Scientist: A glutamate at the very end of the target chain sits at this site, beside a stretch of hydrophobic helix. The target is an EF hand domain-containing protein from Hexamita inflata, possibly a single domain of it: MKARTNTDEKCIQIFQRFDVQNQNQIDKSSSIQAFSQLNLLVGNHLDALMQIICTGQYITTQEFVQLAYVFDVADLSDQTMILYCVADEQRQGQLTKQNVVNLLQKLGFKMKNGNLGDLVEYYCQEAKIDLQTFGKLIEFLVQE

The starting binder is a nanobody, numbered sequentially along its chain: EVQLVESGGGLVQAGGSLRLSCVASGINISRKAMAWYRQPPGNERDWVATIAPVGTYYADSVKGRFTVSRDNAKNTLYLQMNSLEPEDTATYYCWDIYLFIWGQGTLVTVSS

Structure prediction before any mutation:
């Protein structure tokens, strides 16, 4: 993972320049300009990441901060690292078990009877989940 | 280059059936986590179904009516849609969960 160059506070400041009506929302076009001011190259990943991180057609402050974190920290050629950064809702460089459960639910893993929590407990015996442990879980989901 | 190509959409009467196909190239999907999403006109994309090594999952709105499957020999993901309702009208997308790759979509229109 790359060293983070944009703090939450800096991301919020840049977001506010584009949220001119102070409605806690910017459109995709504005977000691209905002990422550029943060020196973040988004490439062709933005649409896919918005689908997972954002709940609507507009981007909120916290959604923008999370997107910026992913573009800042993740190697965009490493899909496991992208997913890890998407799941890292606190942007601490490591995951909680709840972070992993939330990600898997967003990805469409809607397991019954708590099986998702059991799966996470099986792979993730520690309170904090690092990239290597997360990678093993993701490999299991692909089944190779 | 990895590509997903959806097909099989069309116009169908309420109560009818359609089978959608998603042909993959550049990757082997036989054991990958794959999903179907749909985008109703003027709305956001909604999750429909997921097929993965750990299980198969459906949105409540389609459970019992839709079935996701795959044909490993053809590297193809399927969505069998039965008892179609006008609310199922949408562009349907095949999604590789791990790679974050979408297909171009196939339009399904269910008329009353």
């Amino acid at each position: 993972m790359k060293a983070r160059t944009n703090t939450d506070e800096k991301c919020i400041q840049i977001f506010q320049r584009f949220d001119v009506q102070n409605q806690n929302q910017i459109d995709k076009s504005s977000s691209i300009q905002a990422f550029s001011q943060l020196n973040l190259l988004v490439g062709n990943h933005l649409d896919a990441l918005m689908q997972i991180i954002c709940t609507g057609q507009y981007i909120t402050t916290q959604e923008f901060v999370q997107l910026a974190y992913v573009f800042d920290v993740a190697d965009l050629s490493d899909q496991t690292m992208i997913l890890y950064c998407v799941a890292d809702e606190q942007r601490q460089g490591q995951l909680t078990k709840q972070n992993v459960v939330n990600l898997l639910q967003k990805l469409g893993f809607k397991m019954k009877n708590g099986n998702l929590g059991d799966l996470v407990e099986y792979y993730c015996q520690e309170a904090k989940i690092d990239l290597q442990t997360f990678g093993k879980l993701i490999e299991f989901l692909v089944q190779e | 280059e990895v590509q997903l190509v959806e097909s099989g959409g069309g116009l169908v009467q309420a109560g009818g059936s359609l089978r959608l196909s998603c042909v993959a190239s550049g990757i082997n999907i036989s054991r990958k986590a794959m999903a179907w999403y749909r985008q109703p006109p003027g709305n956001e994309r909604d999750w429909v179904a997921t097929i993965a090594p750990v299980g198969t999952y459906y949105a409540d709105s389609v459970k019992g009516r839709f079935t996701v499957s795959r044909d490993n020999a053809k590297n193809t993901l399927y969505l069998q849609m039965n008892s179609l309702e006008p609310e199922d009208t949408a562009t349907y997308y095949c999604w590789d969960i791990y790679l974050f790759i979408w297909g171009q979509g196939t339009l399904v229109t269910v008329s009353s």

Colleague: The structures and outcomes are all computed, with each effect taken from a comparison of predicted interfaces rather than a measurement. Each trial is judged against the baseline, meaning the best design so far.

Scientist: The first mutation is L to F at position 99 in the binder's CDR3, where leucine only grazes target Q79. Does the variant show enhanced predicted affinity over the baseline?

Colleague: No, it is comparable, so the baseline stays. Phenylalanine also just brushes Q79, suggesting that the extra ring finds little to pack against.

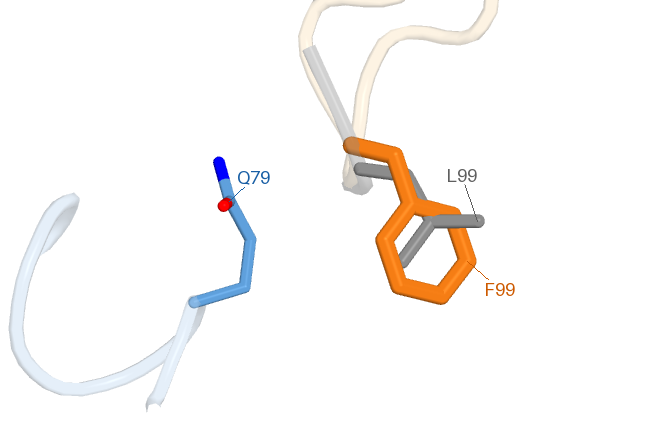
L to F at position 99 near target Q79, with the old side chain gray, the new one orange and target residues blue. Dashes in these pictures mark polar contacts in a single prediction; the discussion ignores those that don't recur across predictions.

Scientist: Should I prioritize I to T at position 97? This CDR3 isoleucine rests against target L107.

Colleague: No, predicted binding falls sharply. The variant has no reliable docked position. Threonine is smaller and more polar, which probably makes it a poor partner for leucine.

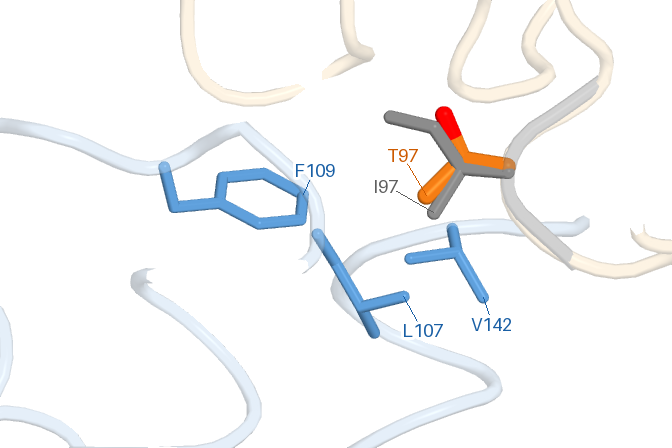
I to T at position 97, with target L107, F109 and V142.

Scientist: In CDR1, alanine lightly contacts target F109 and L141. Does A to I at position 33 hurt predicted binding?

Colleague: Yes, badly, and the mutation is dropped. No trustworthy complex emerges. Those hydrophobic neighbors might seem inviting, but there may be no room for a branched side chain.

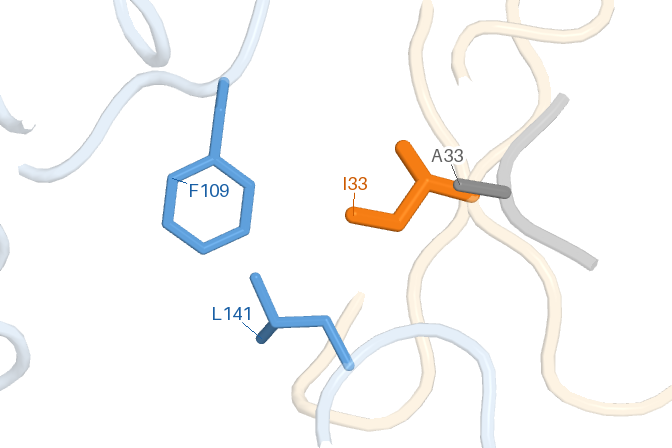
A to I at position 33, with target F109 and L141.

Scientist: Take Y to E at position 98 in CDR3. Tyrosine contacts target Q79, T80, I138 and V142, hydrogen bonding to T80 and, through its own backbone, to Q79. How does predicted affinity change?

Colleague: It falls steeply, so tyrosine stays. The binder's placement becomes uncertain. Glutamate removes the ring and would bring a charge near hydrophobic residues, both plausible costs.

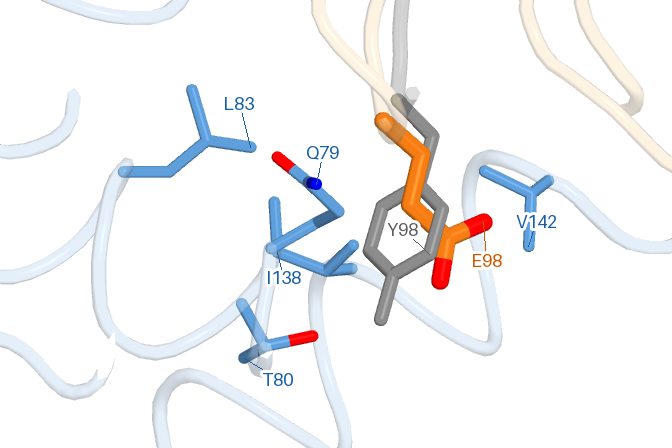
Y to E at position 98, with target Q79, T80, L83, I138 and V142.

Scientist: With F to L at position 100, we replace a CDR3 ring lying against target A48, I52, Q79 and L83. Is predicted affinity enhanced?

Colleague: Yes, greatly, and this becomes the baseline. Leucine touches just I52 and L83, while binder W95 and Y98 gain hydrogen bonds to the backbones of target L107 and T80, respectively. Some packing on target G108 and F109 goes, but binder K63 also no longer sits close to the like charge of target K112. The smaller side chain may let the loop seat better.

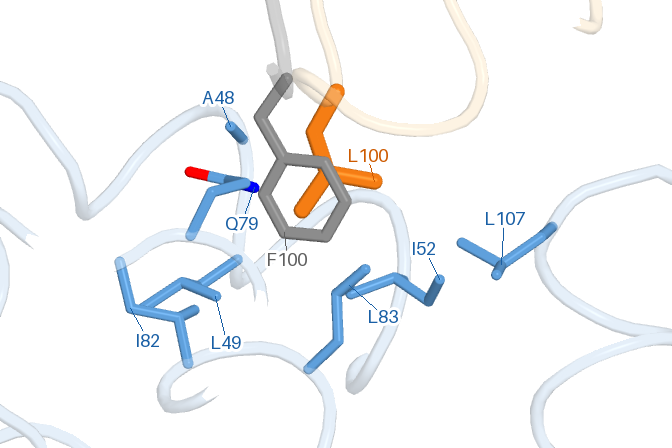
F to L at position 100, with target residues including A48, I52, Q79 and L83.

Scientist: Should I prioritize Y to F at position 98? Tyrosine now also contacts target L83, and bonds to both the side chain and backbone of T80.

Colleague: No, expected binding drops heavily. There is no dependable bound arrangement to inspect. Since only the hydroxyl is removed, its hydrogen bonding probably helps anchor the loop.

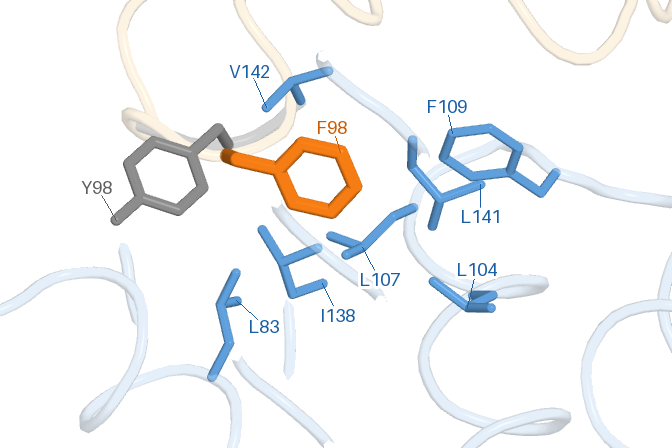
Y to F at position 98, with target residues including L83, I138 and V142.

Scientist: Does Y to W at position 98 hurt predicted binding? It replaces the same tyrosine, set among target T80, L83, I138 and V142.

Colleague: Yes, severely, so the baseline stands. Again the docking is unresolved. Tryptophan can donate a hydrogen bond, but its bulk and geometry likely prevent it from standing in for tyrosine.

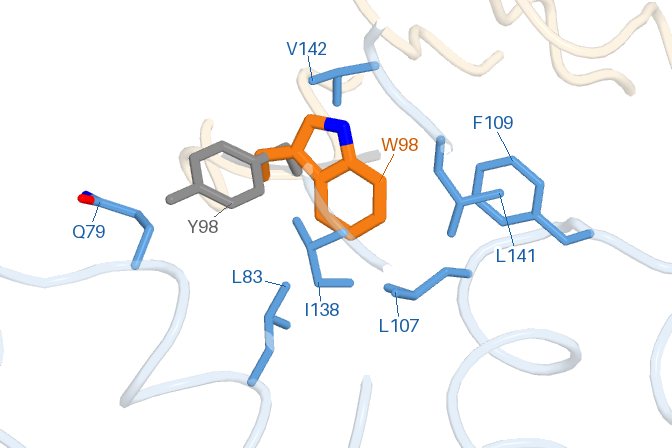
Y to W at position 98, with target residues including Q79, L83, I138 and V142.

Scientist: In CDR2, proline leans on target L141. Describe the change in predicted affinity from P to R at position 53.

Colleague: It rises clearly, and the mutation joins L100 in the baseline. Arginine lies against target F140 and hydrogen bonds to its backbone, while binder V54 gains contact with target M111. A long hydrogen bond donor plausibly suits this helix end, where backbone carbonyls tend to be available.

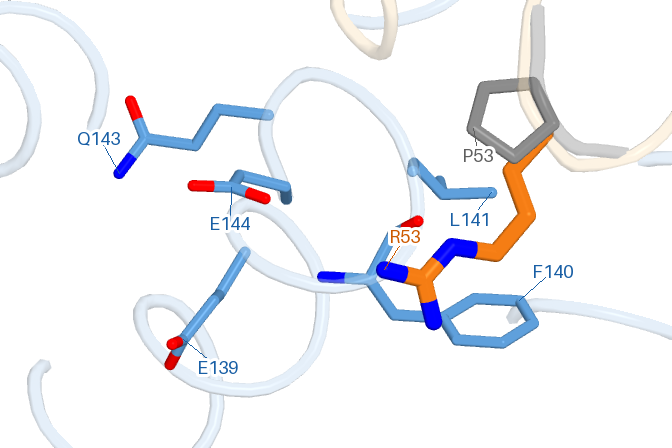
P to R at position 53, with target residues including F140 and L141.

Scientist: Leucine 99 in the binder now rests on target Q79. Does L to T at position 99 enhance predicted affinity?

Colleague: No, it is about level, and leucine stays. Threonine hardly reaches Q79. Hydrogen bonds appear to the backbones of target K106, Q143 and E144, but binder W95 loses its bond and Y98 some packing, so the changes may cancel.

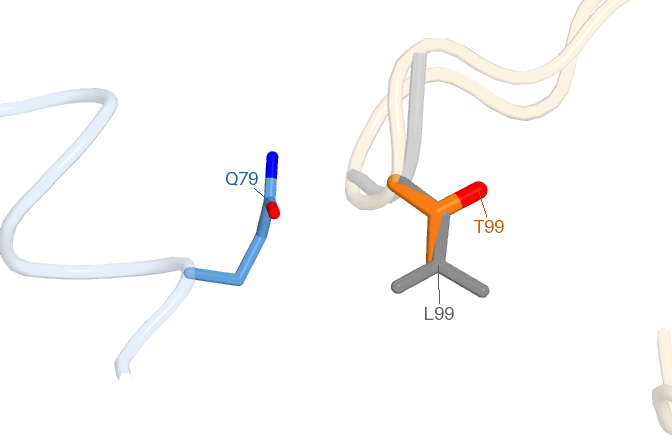
L to T at position 99, with target Q79.

Scientist: On this baseline, binder I97 contacts target L107, F109 and V142. Should I prioritize I to T at position 97 here?

Colleague: No, predicted binding is plainly weaker. This time there is a pose to read, with threonine keeping L107 and F109 but losing V142. Both trials suggest that this patch needs a fuller hydrophobic side chain.

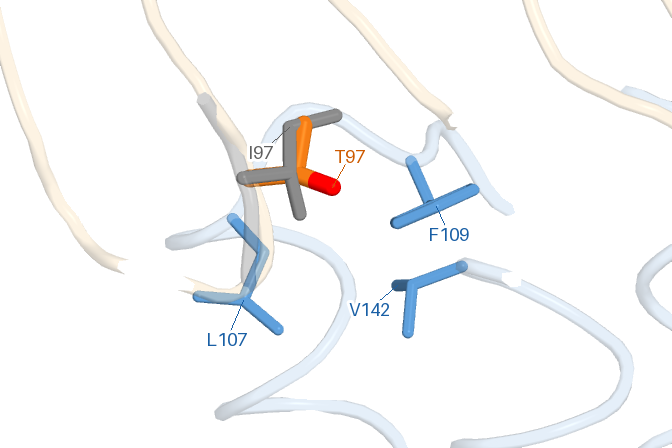
I to T at position 97, with target L107, F109 and V142.

Scientist: Binder Y98 keeps its hydrogen bonds to target Q79 and T80, and its packing now extends to Q143. Does Y to S at position 98 hurt predicted binding?

Colleague: Yes, by a wide margin, so it is set aside. Serine touches only V142, and the bonds to Q79 and T80 vanish. Taken together, the substitutions here suggest that the site needs both the ring and a hydroxyl at its tip.

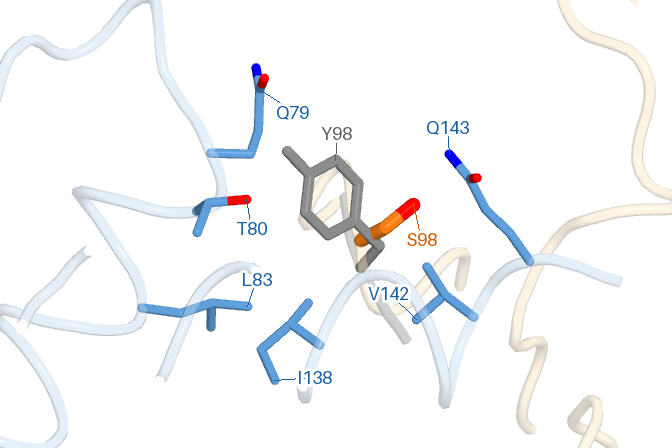
Y to S at position 98, with target Q79, T80, L83, I138, V142 and Q143.

Scientist: What happens to predicted affinity with L to Y at position 100, where leucine sits against target I52 and L83?

Colleague: It falls a long way, and leucine is kept. Tyrosine touches target A48, Q51, I52 and L107 but misses L83, and binder W95 loses its bond to the L107 backbone. As with phenylalanine, the ring reaches more residues yet seems to hinder the loop's fit.

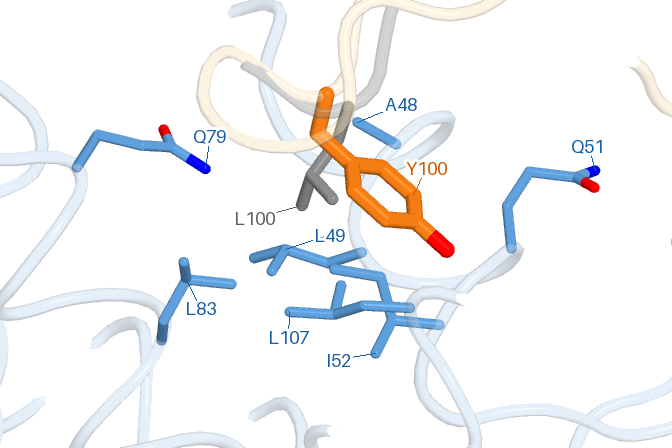
L to Y at position 100, with target residues including A48, Q51, I52, L83 and L107.

Scientist: In CDR1, arginine packs against the target's terminal E144 and forms a salt bridge with it. Does R to E at position 31 enhance predicted affinity?

Colleague: No, it is clearly diminished, so arginine remains. Glutamate still touches E144, but the salt bridge is gone, as are the W95 bond and contacts with target M111. Pairing negative charges is the likely problem.

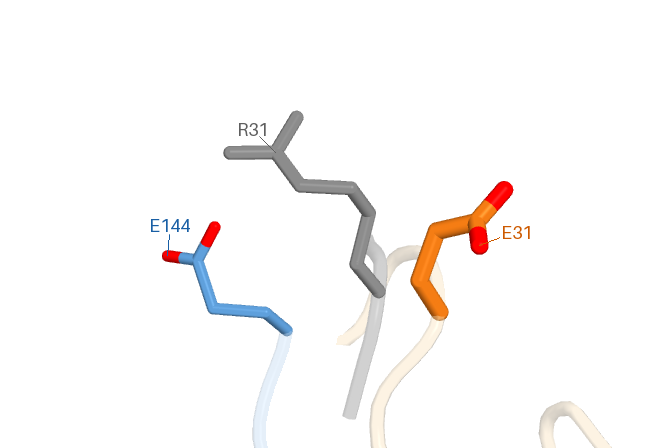
R to E at position 31, with target E144.

Scientist: Should I prioritize L to A at position 99, trimming the side chain that lies against target Q79?

Colleague: There is no particular reason to, since predicted binding is about the same, and the baseline holds. Alanine hydrogen bonds to Q79 through its backbone, and bonds appear to the backbones of target Q143 and E144. The side chain here apparently matters little.

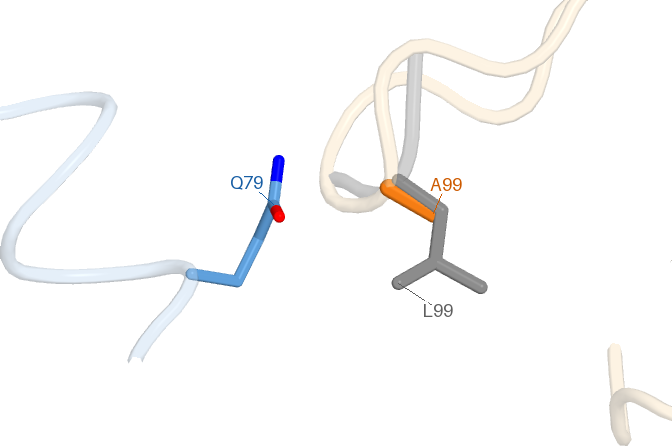
L to A at position 99, with target Q79.

Scientist: Does K to R at position 32 hurt predicted binding? This CDR1 lysine only skims target V142 and Q143.

Colleague: No, it is essentially unchanged, and lysine stays. Arginine skims V142 and E144, while target Q143 trades contact with binder Y98 for R31. The charge is preserved and neither side chain engages much, which may explain the tie.

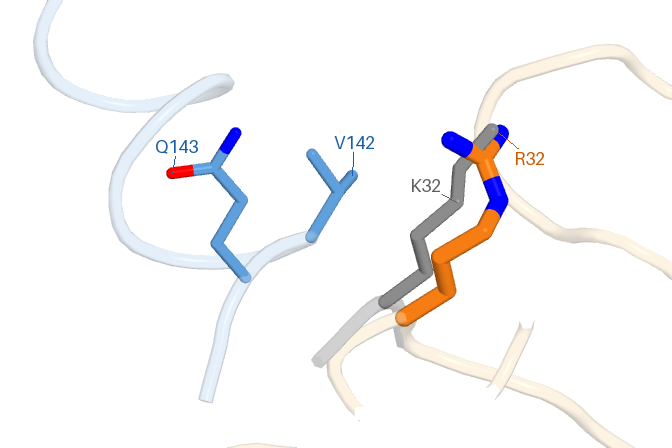
K to R at position 32, with target V142 and Q143.

Scientist: Which design comes out best overall?

Colleague: The one combining F to L at position 100 with P to R at position 53. Its interface is confidently modelled, and it is predicted to bind far better than the start: EVQLVESGGGLVQAGGSLRLSCVASGINISRKAMAWYRQPPGNERDWVATIARVGTYYADSVKGRFTVSRDNAKNTLYLQMNSLEPEDTATYYCWDIYLLIWGQGTLVTVSS

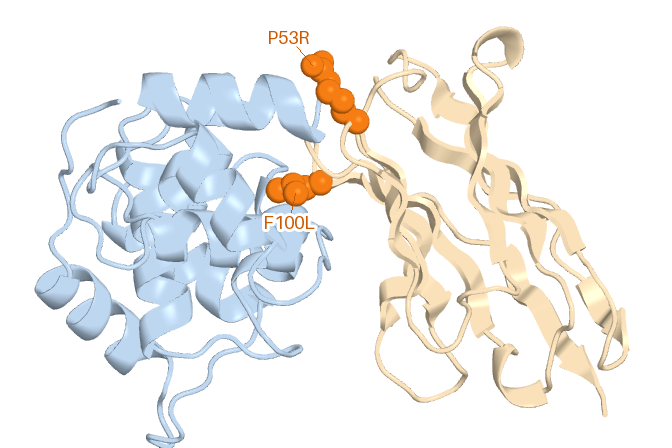
The final complex, with the target pale blue, the binder pale orange and the side chains that differ from the start as orange spheres.

Scientist: So what does this target want from a binder?

Colleague: The predictions favor a closely fitted CDR3. That means tyrosine at 98 to bond with target T80 and pack among L83, I138 and V142, isoleucine at 97 against L107, F109 and V142, and leucine at 100 against I52 and L83. Around that core, they favor arginine at 53 for the target's F140 backbone, a positive charge at 31 for E144, and a small residue at 33. Position 99 tolerates varied side chains, and 32 accepts lysine or arginine. They argue against replacing tyrosine 98, making 97 small and polar, adding bulk at 33, putting an aromatic ring at 100, or facing E144 with a negative charge.